# A minibinder against a fungal MYND-type domain-containing protein

A phenylalanine projects from one helix of this site, between a pair of alanines and a run of charged side chains. It belongs to a MYND-type domain-containing protein from Agaricomycetes, the target of an 89-residue minibinder. All structures and outcomes here were computed, not measured.

Target: MASKRCSKCQSGYGEVKACSKCKTVWYCSQECQKAHWGIHKPLCRPYSPNEVWGIKLLCDADKAASKDNSGPVPGRFVHELVNNDHPVFKRGELCPVTELFGIPLLIYSAAVERGIDMPGQGNQPAVYLRIEPDDGFAPPRWQMFLPGSCIVVRRDKKPLLKATLEAIYAFHSKILEGAGYPESDGWAPIREYMTPAAFQFFSRDYFEKQEEKKRVGFDPFFEPL

Starting binder: MNEKYKEFLRLFFKMLSLSFSVKEREVLKKISKAFKEFVKSGSKDFDKLFEKFEEILISSGLFSKEEAKEIIDDFKRKARIYKKMLEED

That phenylalanine is F201; residues numbered above 170 are the target's, and the rest are the binder's. Initially, binder helix 1 lay against Y193, A198 and F201, helix 2 met the loop around P182, and helix 4 ran from F201 toward K209. Each candidate was made from the baseline, the best design so far.

## 1. M15I/K29E

M15I/K29E brought a large predicted loss of affinity. M15 in helix 1 had rested against Y193, A198 and F201, whereas K29 in helix 2 had no stable partner. The variant could not be placed reliably. Losing the methionine seemed the likelier cause, though the mutations were not separated.

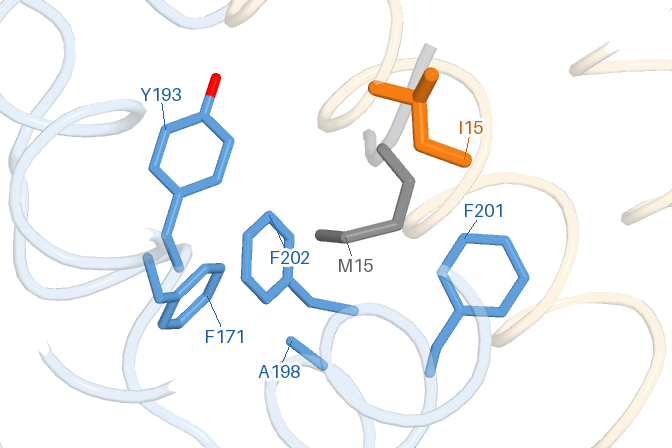
M15I overlaid on the earlier pose, with the old side chain gray, the new one orange, and target residues including Y193, A198 and F201 blue. In every panel, a dashed line is a polar contact in that particular model; only those that persist from model to model count as bonds in the text.

## 2. S21N/Y82M

For S21N/Y82M, expected binding was much stronger than the baseline's, and both mutations were carried forward. Loop residue S21 had grazed E177 and A179, while N21 made no lasting contact. In helix 4, M82 lay against F201 as the tyrosine had. Some packing elsewhere disappeared, so the contacts did not explain the gain.

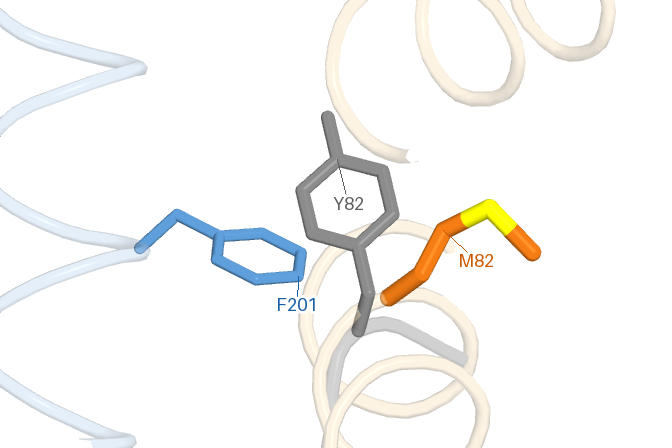
Y82M beside target F201.

## 3. K14L

Under K14L, predicted binding was better, and the mutation joined the baseline. The helix 1 lysine had touched Y193 and hydrogen-bonded to the E192 backbone. Leucine packed against both Y181 and Y193, while binder R10 gained a salt bridge to E192. A nonpolar side chain probably suited these aromatic neighbors.

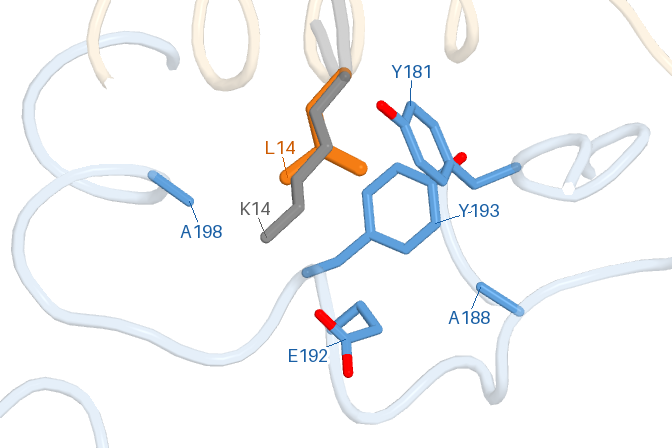
K14L among target Y181, E192 and Y193.

## 4. R25V

According to the prediction, R25V bound about as well as the baseline, which kept its arginine. In helix 2, R25 had contacted A179 and W187 and hydrogen-bonded to the A179 backbone. Valine retained only the A179 packing, suggesting that the other interactions added little net benefit.

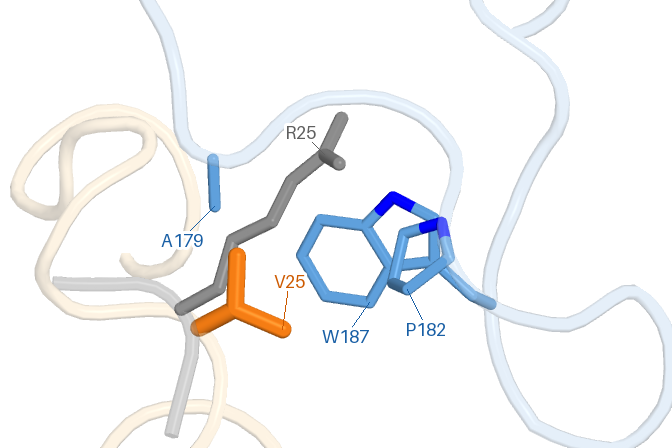
R25V near target A179, P182 and W187.

## 5. L11N/L14G

L11N/L14G caused a steep drop in computed affinity. N11 still reached F201 but gave up A197 and A198, and G14 merely brushed Y193, losing Y181. The hydrogen bond from binder S17 to Y193 also vanished. Reduced hydrophobic cover was a plausible cause, and glycine may also have loosened helix 1.

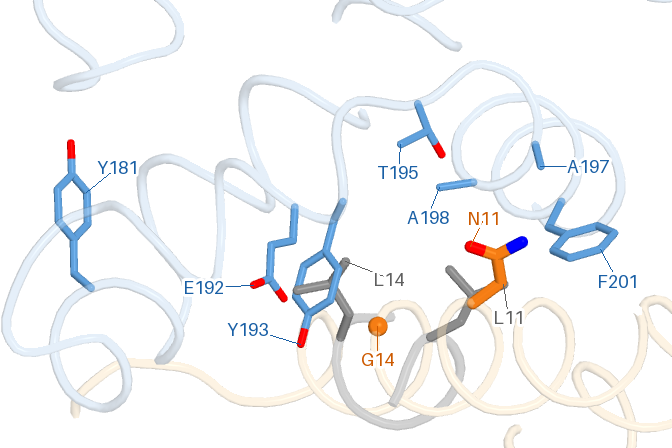
L11N/L14G with target Y181, Y193, A197, A198 and F201.

## 6. K78R

For K78R, expected binding was far weaker than the baseline's. Both side chains reached from helix 4 to F201 and formed a salt bridge with D205, close to the like charge of K209. Elsewhere, the R10–E192, L11–F201 and L18–F171 contacts disappeared as others formed. The bulkier arginine may have disturbed the fit, but its own contacts offered no explanation.

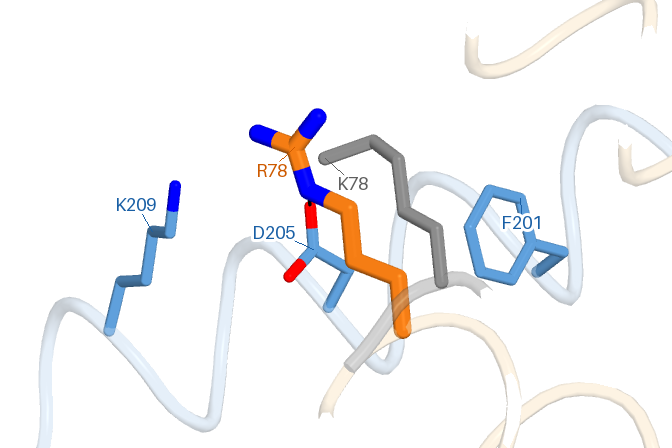
K78R beside target F201, D205 and K209.

## 7. L14W

Under L14W, modelled binding was essentially unaffected, and leucine stayed. Tryptophan kept Y193 and exchanged Y181 for F171 and A198. Neighboring binder residues gained packing, but the R10–E192 and S17–Y193 links were lost. The position apparently had room for a large hydrophobic group, with gains and losses roughly cancelling.

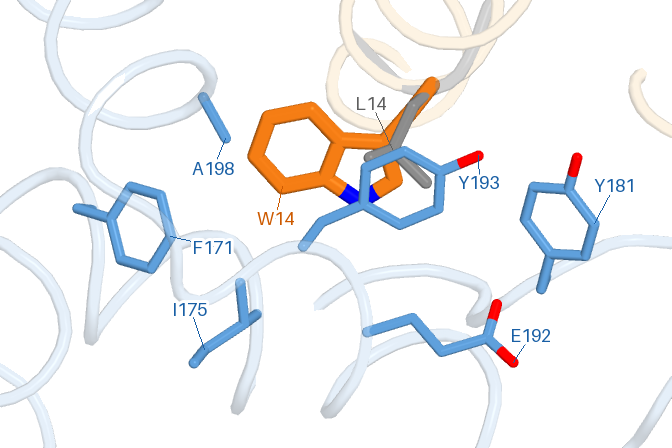
L14W among target F171, Y181, Y193 and A198.

## 8. L18F/K78F

The prediction had L18F/K78F binding worse than the baseline. In helix 1, F18 retained the leucine's contacts with F171, K174 and I175, traded Y193 for F202, and added a hydrogen bond from its backbone to K174. F78 still touched F201 and D205 but could not form the salt bridge. Either that lost charge pair or the extra bulk could have been responsible.

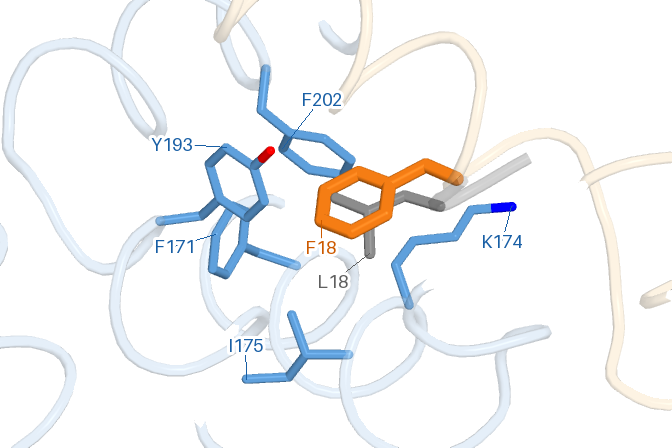
L18F with target F171, K174, I175, Y193 and F202.

## 9. L11W

The predicted outcome of L11W was a large loss of affinity. Leucine had fitted against A197, A198 and F201. Tryptophan left A197 and reached Y193 and T195, and the binder shifted, losing the M15–A198, S17–Y193 and L18–F171 contacts. The indole was probably too large for helix 1 to sit as before over the alanines.

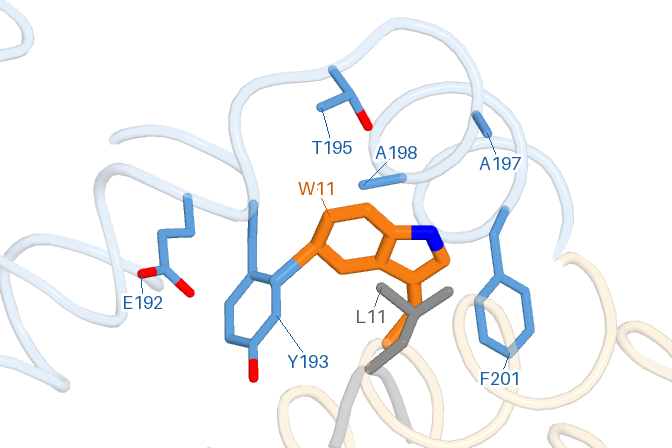
L11W near target Y193, T195, A197, A198 and F201.

## 10. L18D/N21Y

With L18D/N21Y, expected binding fell far below the baseline's. D18 formed a salt bridge with K174 but surrendered the leucine's packing, and Y21 found no steady partner where asparagine had skimmed the target loop. The binder also moved. A charge pair seemed a poor replacement for hydrophobic contact, although Y21 may have contributed.

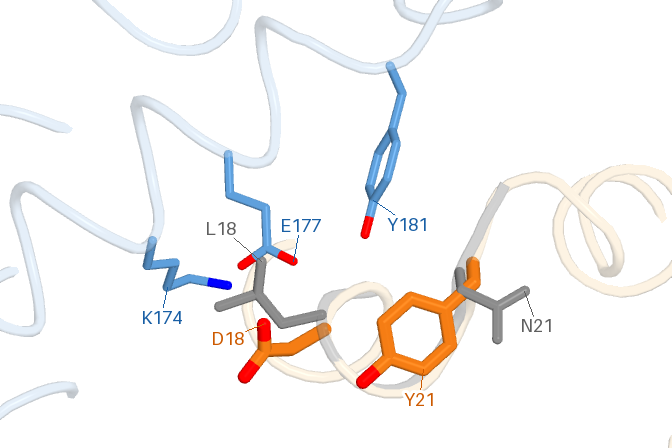
L18D/N21Y with target K174, E177 and Y181, the old binder overlaid on the new pose.

## 11. M15Y

Under M15Y, computed binding was much worse. Methionine had nestled among F171, A198, F201 and F202. Tyrosine kept the last two and hydrogen-bonded to the A198 backbone, but both it and binder L18 lost F171. This aromatic cluster probably accommodated a flexible, unbranched chain more readily than a rigid ring.

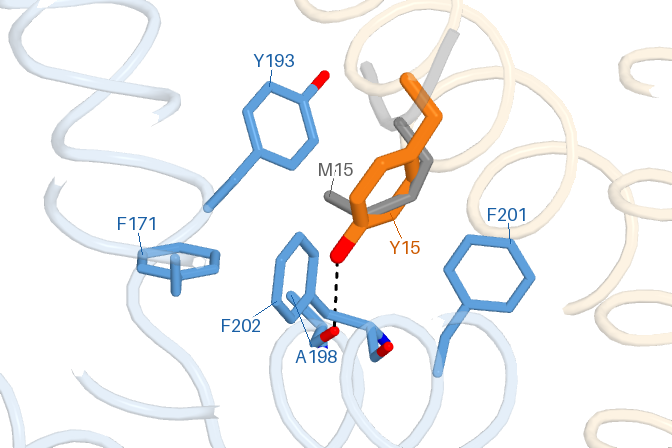
M15Y among target F171, A198, F201 and F202.

## 12. M82Y

According to the prediction, the reversion M82Y bound much like the baseline, so methionine remained. Tyrosine kept the F201 contact and added D205, while binder L86 gained F201 and K78 and I81 lost it. This tolerance hinted that S21N mattered in candidate 2, though the comparison was imperfect because K14L had since been added.

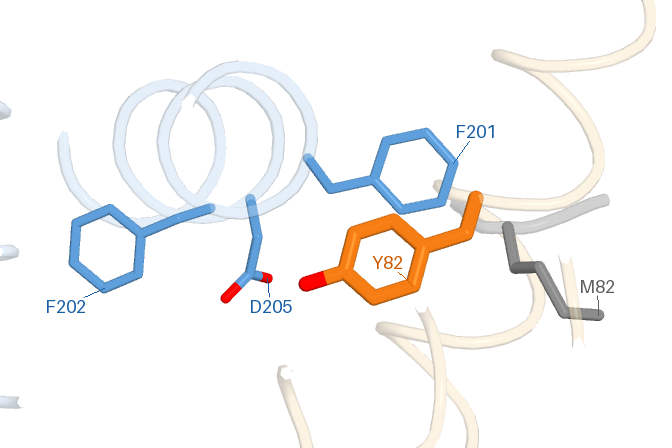
M82Y beside target F201, F202 and D205, the old binder overlaid on the new pose.

## 13. L28T

L28T gave a predicted loss of affinity. Leucine had extended from helix 2 to P182 and W187, whereas threonine held neither, and binder R25 also lost W187. The shorter, more polar side chain was presumably unable to cover this nonpolar part of the target loop.

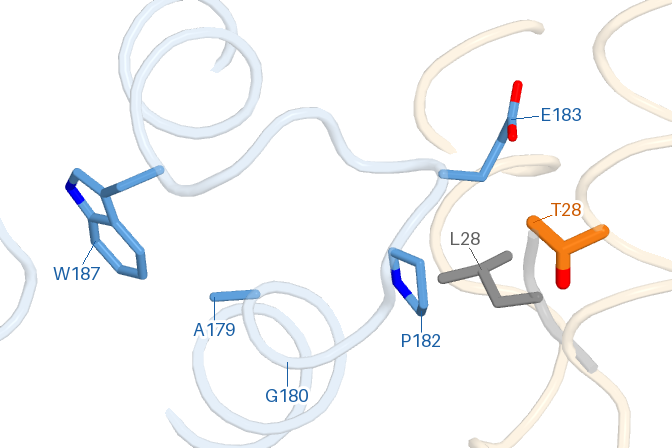
L28T near the target loop, including P182 and W187.

## 14. I81N/M82Y

For I81N/M82Y, expected binding was much weaker than the baseline's, and no dependable pose emerged. I81 had lain against F201, R204 and D205, with M82 also on F201. Since M82Y alone had been neutral, the likely cause was the polar asparagine replacing isoleucine beside the target's ring.

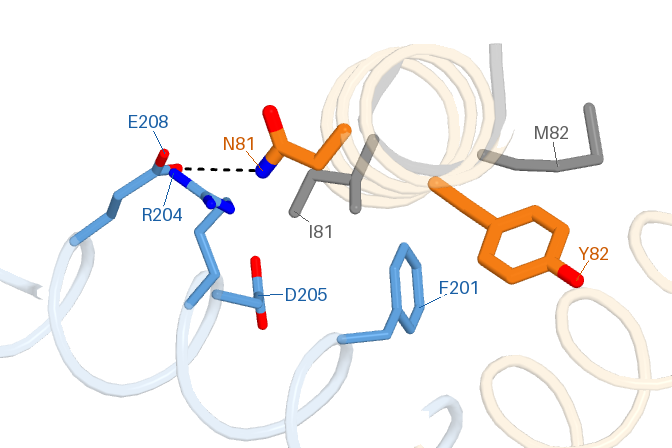
I81N/M82Y with target F201, R204, D205 and E208.

## 15. L11P/F20Y

Under L11P/F20Y, modelled binding was far worse, and the binder's placement became uncertain. L11 had covered A197, A198 and F201, while loop residue F20 had made a backbone hydrogen bond with A179. Tyrosine could in principle keep that bond, so suspicion fell on proline, which tends to break helices.

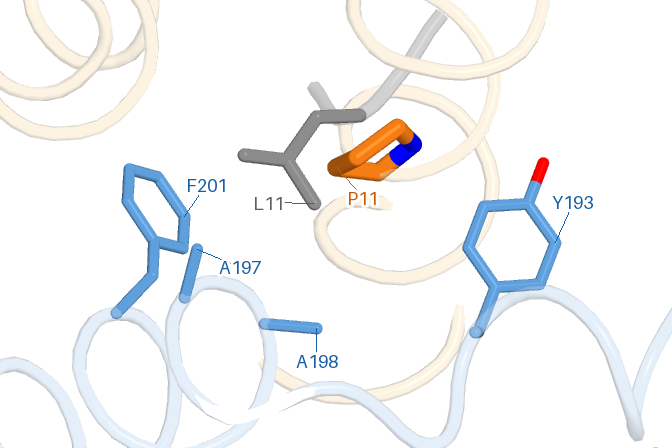
L11P near target Y193, A197, A198 and F201.

## 16. R77Y/E88S

The prediction put R77Y/E88S far behind the baseline in binding. Along helix 4, R77 had paired with E212 and leaned on E208 and K209, while E88 had paired with R204. No trustworthy complex resulted. Removing both salt bridges plausibly unseated the helix, but neither mutation was tested alone.

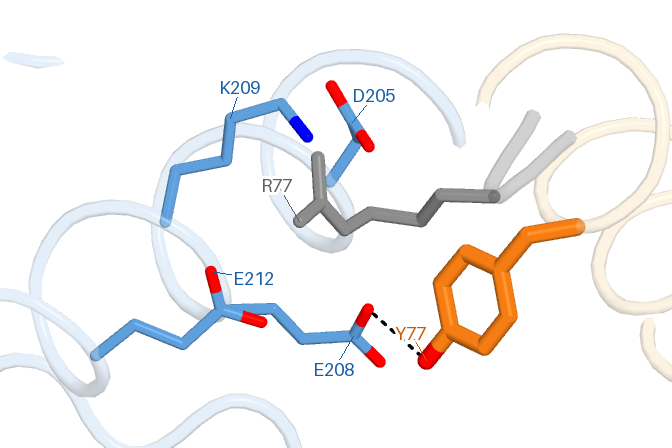
R77Y beside target D205, E208, K209 and E212.

## 17. L18K/R77K

L18K/R77K produced a large loss of predicted affinity and left the binding mode unresolved. In the baseline pose, K18 would bring a charge against F171, I175 and Y193, next to the positive K174. That seemed more damaging than R77K, which preserved the charge, although lysine might have failed to reach E212.

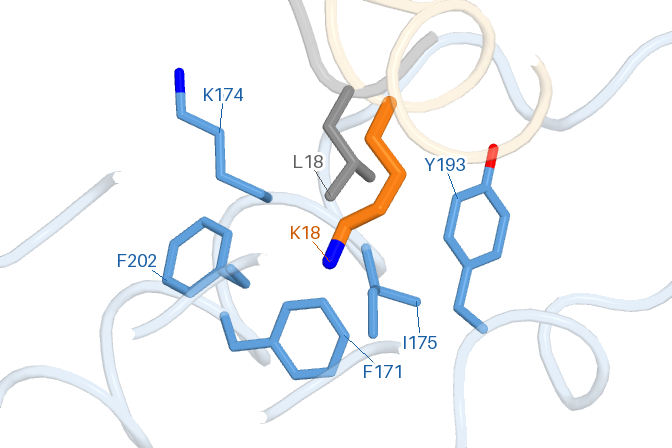
L18K overlaid on the earlier pose, with target F171, K174, I175 and Y193.

## The final design and what the target favors

The best design was candidate 3, carrying K14L/S21N/Y82M. It was predicted to bind far better than the starting binder, with a confidently modelled interface.

Final binder: MNEKYKEFLRLFFLMLSLSFNVKEREVLKKISKAFKEFVKSGSKDFDKLFEKFEEILISSGLFSKEEAKEIIDDFKRKARIMKKMLEED

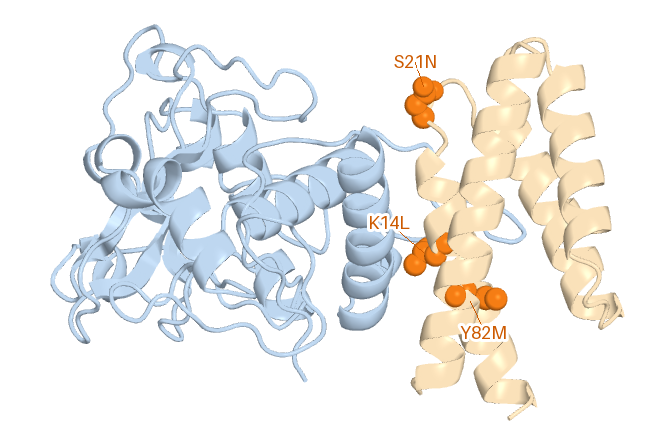
The final complex, with the target pale blue, the binder pale orange, and side chains that differ from the start as orange spheres.

The predictions favored a hydrophobic face on binder helix 1: leucine at 11 over A197 and A198, leucine or tryptophan at 14 against Y193, and flexible methionine at 15 among the phenylalanines. Leucine at 18 appeared to suit F171 and I175, though it was only changed alongside other positions. On helix 2, leucine at 28 was preferred against P182 and W187.

On helix 4, they favored isoleucine at 81 and either methionine or tyrosine at 82 against F201, with lysine at 78 pairing with D205. On less direct evidence, the salt bridges of R77 and E88 and the asparagine at 21 were also worth keeping, while position 25 tolerated valine.

The changes to avoid, by these predictions, were large rings at 11 or 15, arginine at 78 and threonine at 28. Paired mutations also argued against helix breakers in helix 1, charges at 18, and polar replacements at 11 or 81.